The target is 6-carboxy-5,6,7,8-tetrahydropterin synthase from a Planctomycetota bacterium.

Target sequence: MDHPILTITHRVHFSAAHRMHNSKLSPERNLEIFGPCNRIHGHNYGVEASLRGPLDPETGMVANLVDLMRVMREEIFEQLDHQLLDEIPWLKDSVISAETLAIAIWKKLARRQDELGAALDLVRVFETEADSAEYRGPASDDC

Starting binder, a 65-residue minibinder: MKILVLVFYQDLDTGEFDIFVFELDNVENYEDIDFEDLVYDLMRKKFGDGKFKIESINVYVYERN

Every structure and every binding effect described here is a computer prediction, and nothing has been measured.

Begin with F8, on the binder's first strand, where its ring rests against the target's S15, A16 and H82. What happens with the replacement F8Q, which trades that ring for a flexible, polar amide?

Prediction: F8Q is predicted to destabilize the complex, so the starting design remains the best design so far. The model does not settle on a reliable placement for Q8, so its new contacts are unknown. A likely reason is that an uncharged polar chain is a weak substitute for a nonpolar ring here.

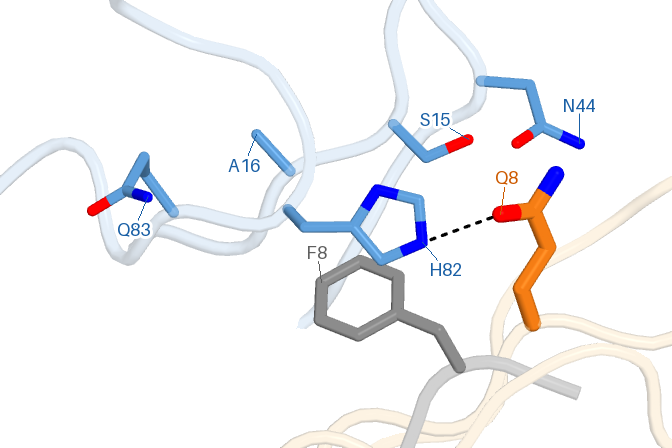
In this close-up of F8Q, the old side chain is gray, the new one orange, and the target's S15, A16 and H82 are blue. Throughout, dashed lines are the polar contacts of just the one model drawn; some don't hold up in repeat predictions, and the text doesn't count them.

Suppose the ring stays. F8Y keeps the aromatic group that meets the target's S15, A16 and H82, and adds only a hydroxyl. Is that small change acceptable?

Prediction: F8Y is a poorer predicted binder, and F8 is kept. Again the modelled pose is too uncertain to list contacts. Since the ring itself is retained, the added polar hydroxyl is the likelier problem, though the contacts cannot confirm it.

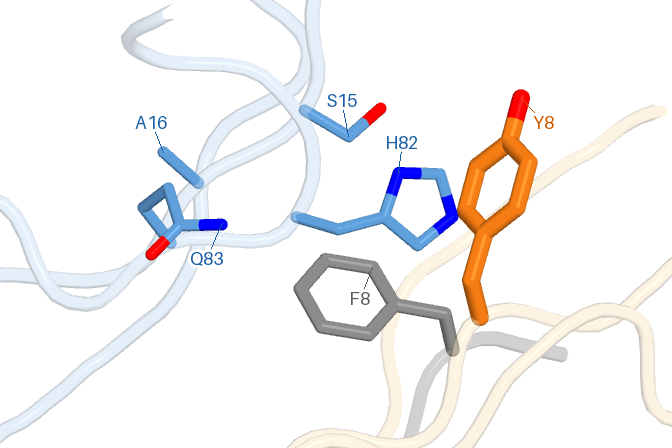
The close-up shows F8Y with the target's S15, A16, H82 and Q83.

Now move to the second strand, where the binder's V21 lies against the target's I40. How much does that modest side chain matter if V21A cuts it down to a single methyl?

Prediction: V21A is predicted to impair binding, and V21 stays. No dependable pose shows what A21 touches. The simplest inference is that alanine offers I40 less nonpolar surface than valine does.

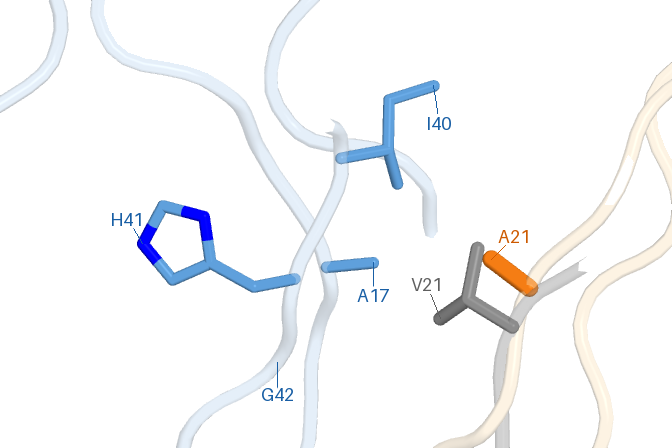
The close-up shows V21A with the target's I40, H41 and G42.

Back at position 8, what if the side chain is made both small and polar? F8S removes the whole ring from its place beside the target's S15, A16 and H82.

Prediction: F8S is computed to be unfavorable, and the best design so far is unchanged. S8 has no trustworthy modelled position. Serine is smaller and more polar than phenylalanine, so it probably gives up much of the nonpolar contact.

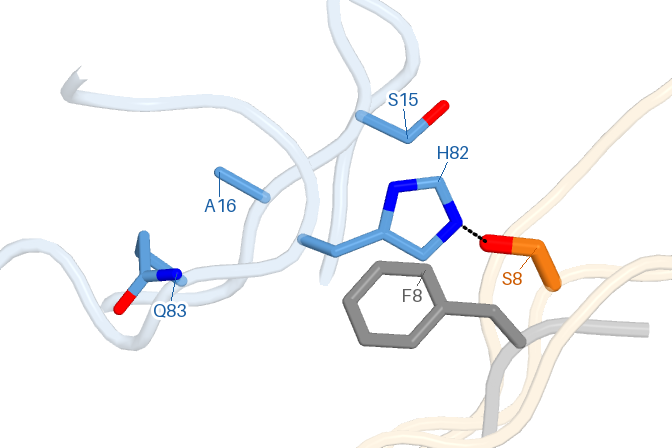
The close-up shows F8S with the target's S15, A16, H82 and Q83.

Could a compact amide do better in the same spot? F8N again replaces the ring that touches the target's S15, A16 and H82.

Prediction: F8N is predicted to be damaging, and F8 remains. The contacts of N8 are not resolved with confidence. All four replacements tried here add polarity, and all four lose ground, which suggests that this position prefers a purely nonpolar ring.

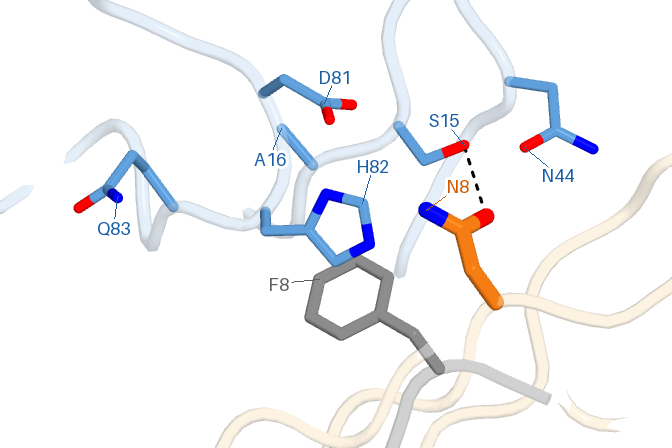
The close-up shows F8N with the target's S15, A16, N44 and H82.

On the third strand, the side chain of the binder's N58 hydrogen-bonds to the backbone of the target's H82. What does N58R do, putting a long, positively charged chain in its place?

Prediction: N58R is predicted to stabilize the complex, and R58 is carried forward in the new best design so far. Its side chain still hydrogen-bonds to the backbone of H82. Because the listed contact is the same before and after, the contacts do not explain the gain.

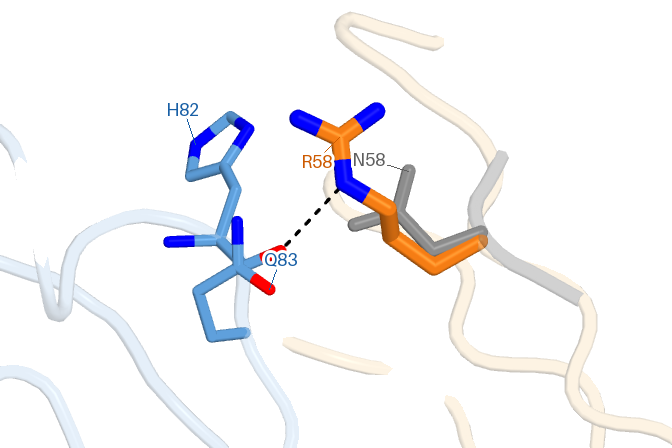
The close-up shows N58R with the target's H82 and Q83.

Next to it in the interface is the binder's Y60, also on the third strand. Its side chain hydrogen-bonds to the backbone of the target's L84, and its ring lies against L84 and E87. Would Y60R profit from placing a positive charge near the acidic E87?

Prediction: Y60R is predicted to destabilize the complex strongly, and Y60 stays. The model gives no reliable pose for R60. Opposite charge alone evidently does not make up for the tyrosine, perhaps because its aromatic surface is lost.

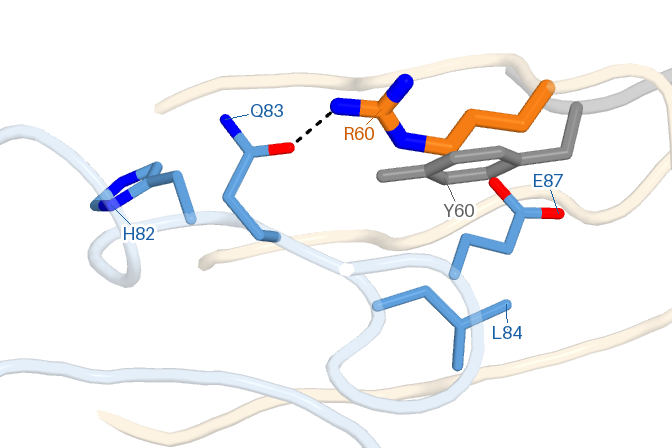
The close-up shows Y60R with the target's H82, Q83, L84 and E87.

The binder's L6, in the middle of the first strand, sits against the target's A17 and L84. L6M swaps one nonpolar side chain for another, so does the exact shape matter?

Prediction: L6M is a much poorer predicted binder, and L6 is retained. M6 cannot be placed with confidence. Nonpolar character is preserved, so the likely issue is shape: methionine is unbranched and more flexible than leucine.

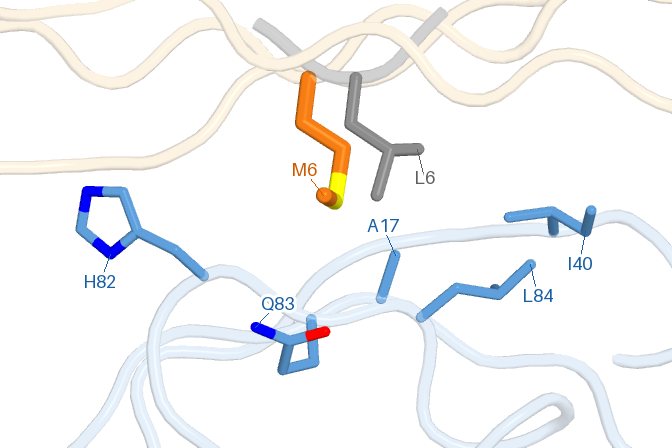
The close-up shows L6M with the target's A17, I40, Q83 and L84.

What about a larger side chain at the same place? L6Y brings an aromatic ring and a hydroxyl to the site where leucine meets the target's A17 and L84.

Prediction: L6Y is computed to be highly unfavorable, and the best design so far still carries L6. No dependable contacts are available for Y6. Tyrosine is bulkier and more polar than leucine, and either property could be at fault.

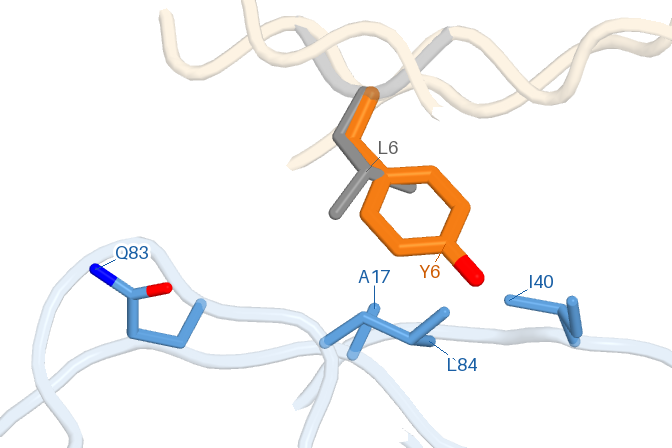
The close-up shows L6Y, laid onto the earlier design's pose, with the target's A17, I40, Q83 and L84.

The binder's I19, on the second strand, touches the target's S15, A16 and G42. Can the longer, unbranched chain of I19M cover the same ground?

Prediction: I19M is predicted to impair binding, and I19 is kept. M19 still reaches G42 and now meets A17, but contact with S15 and A16 is gone. Elsewhere the binder's S56 gains contact with H82. The loss at S15 and A16 may outweigh these gains.

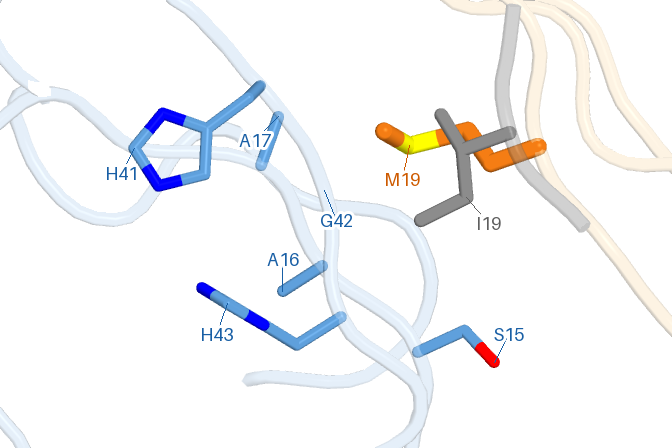
The close-up shows I19M with the target's S15, A16, A17 and G42.

And if the branch is kept but the chain is shortened? I19V takes just one carbon from the side chain that meets the target's S15, A16 and G42.

Prediction: I19V is a poorer predicted binder, so I19 stays. V19 keeps only the contact with G42. The smaller side chain probably cannot fill the space that isoleucine does, and S15 and A16 are again the contacts that go missing.

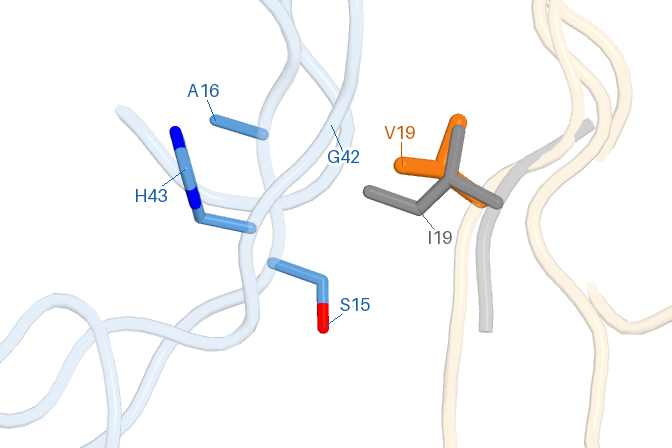
The close-up shows I19V with the target's S15, A16 and G42.

At position 56 on the third strand, the binder's serine hydrogen-bonds to the target's H82. Does S56D, which adds a negative charge, help or hinder?

Prediction: S56D is predicted to improve binding, and D56 joins R58 in the new best design so far. The hydrogen bond to H82 remains, and D56 also lies against that histidine, while F8 loses its contact with A16. An acidic group may suit a histidine, which can carry positive charge.

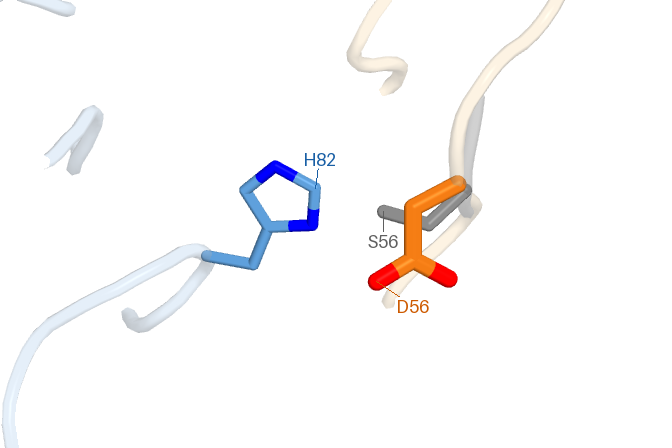
The close-up shows S56D with the target's H82.

Return to L6, which still rests on the target's A17 and L84. How does the site take a positive charge, as in L6K?

Prediction: L6K is predicted to be severely damaging, and L6 remains. The pose of K6 is not reliable. The likely cause is that a charged amine is poorly suited to a place where leucine meets nonpolar neighbors.

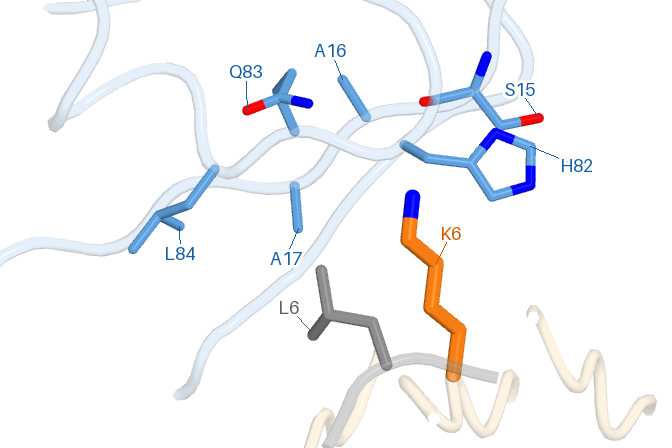
The close-up shows L6K with the target's A17, Q83 and L84.

This round makes three replacements at once, L6M/D18E/Y60R. The binder's L6 touches the target's A17 and L84, D18 has no lasting contact, and Y60 bonds to the backbone of L84 and lies against L84 and E87. Can the set succeed together?

Prediction: The combination is predicted to destabilize the complex strongly, and none of it is kept. M6 meets A17 and Q83, E18 only grazes N44, and R60 bonds to Q83 and forms a salt bridge with E87. Y62 gains I40 but loses its hydrogen bond to E87, while I19 loses S15 and V21 loses I40. The new salt bridge may simply not repay those losses, and the damage cannot be assigned to one replacement.

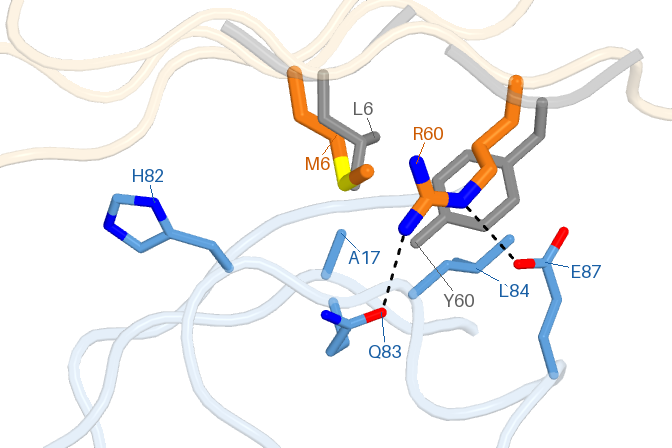
The close-up shows L6M and Y60R with the target's A17, Q83, L84 and E87.

What does L6M do alone, now that the best design so far has D56 as well as R58? L6 still touches the target's A17 and L84.

Prediction: L6M is predicted to be damaging here too, and L6 stays. M6 reaches A16, A17 and Q83 but not L84. Contacts also vanish elsewhere: V21 with I40, Y60 with E87, and the hydrogen bond from Y62 to E87. Methionine's different shape may disturb its neighbors.

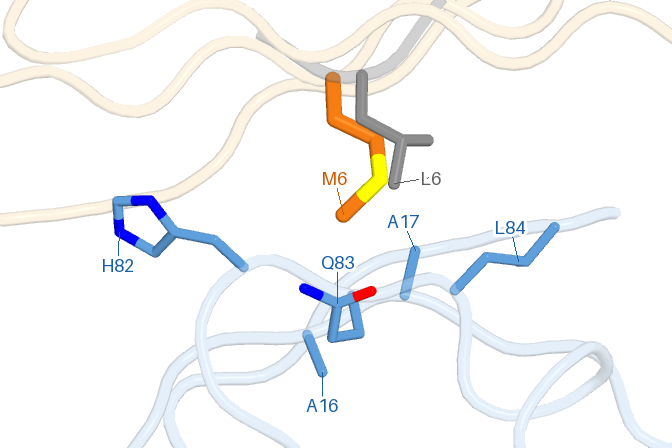
The close-up shows L6M with the target's A16, A17, Q83 and L84.

Another triple follows, L4V/Y62L/N65Q. The binder's L4, on the first strand, meets the target's I40 and L84. Y62, on the third, hydrogen-bonds to E87 and lies against it, and N65, in the end loop, has no steady contact. What is the net effect?

Prediction: The set is predicted to be advantageous, and V4, L62 and Q65 all enter the new best design so far. V4 keeps I40 alone, L62 still lies against E87 without the hydrogen bond, and Q65 touches nothing steadily. Y60 gains a hydrogen bond and contact with Q83, which may help, but no single replacement can be credited.

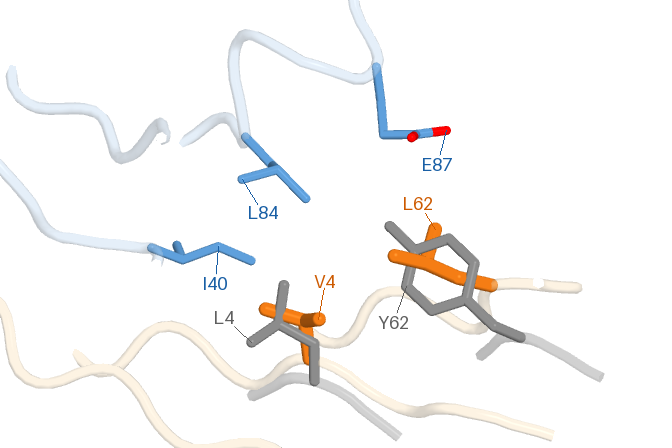
The close-up shows L4V and Y62L with the target's I40, L84 and E87.

The binder's D18, on the second strand, makes only slight contact with the target's N44. Would the large aromatic ring of D18F find something to hold?

Prediction: D18F is predicted to be tolerated, with about the same binding as before, and D18 is kept. F18 makes no steady contact with the target, which fits the lack of a clear effect.

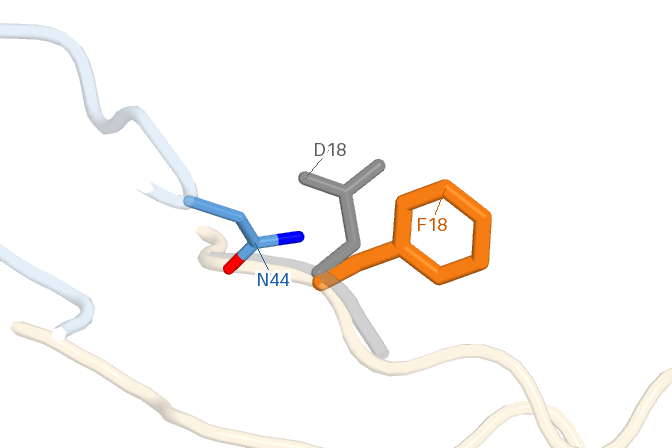
The close-up shows D18F with the target's N44.

Finally for the first strand, consider K2, near its start, which has no steady contact with the target. Can K2W make this position useful?

Prediction: K2W is a better predicted binder, and W2 is carried forward. It now lies against R19 and I40, a broad aromatic surface where there was no steady contact. Y60 loses its contact with Q83 but keeps the hydrogen bond, and the binder's R64 comes near R19, which has the same charge. The new tryptophan contacts probably outweigh these costs.

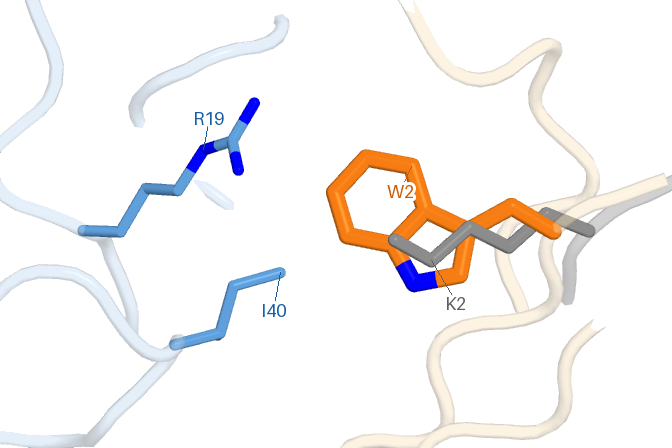
The close-up shows K2W with the target's R19 and I40.

The overall best design therefore carries K2W/L4V/S56D/N58R/Y62L/N65Q, and it is a far better predicted binder than the starting design.

Final binder: MWIVVLVFYQDLDTGEFDIFVFELDNVENYEDIDFEDLVYDLMRKKFGDGKFKIEDIRVYVLERQ

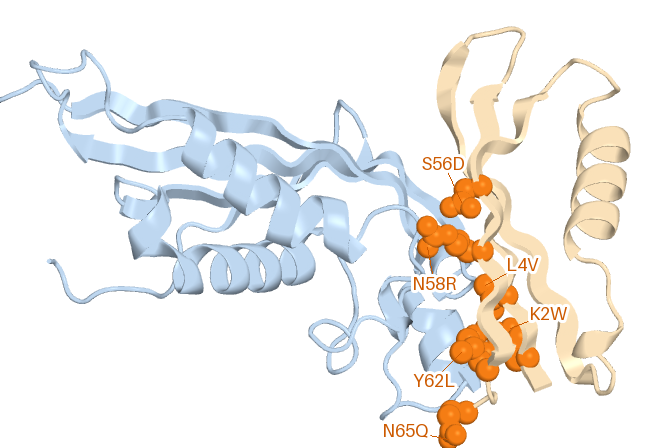
The whole final complex has the target in pale blue, the binder in pale orange, and the side chains that differ from the start as orange spheres.

What does this target want from a binder? The predictions favor a nonpolar core with polar groups placed around it. Position 8 calls for phenylalanine against S15 and H82, since every more polar replacement loses. Position 6 calls for leucine against A17 and L84: methionine, tyrosine and lysine all fare worse. Position 19 favors isoleucine over both valine and methionine, and position 21 favors valine over alanine beside I40.

Around that core, aspartate at 56 suits H82, and arginine at 58 is favored although its contacts do not say why. Tyrosine at 60 serves L84, Q83 and E87, and arginine is a poor replacement despite its attraction to E87. Tryptophan at 2 adds useful surface over R19 and I40. Valine at 4, leucine at 62 and glutamine at 65 are favored only as a set, so their separate values remain open. Position 18 appears to matter little, at least for phenylalanine.

What the predictions advise against is polarity or charge in the core, trimming side chains that fill it, and assuming that one nonpolar residue can stand in for another. They also caution that a new salt bridge does not guarantee a gain.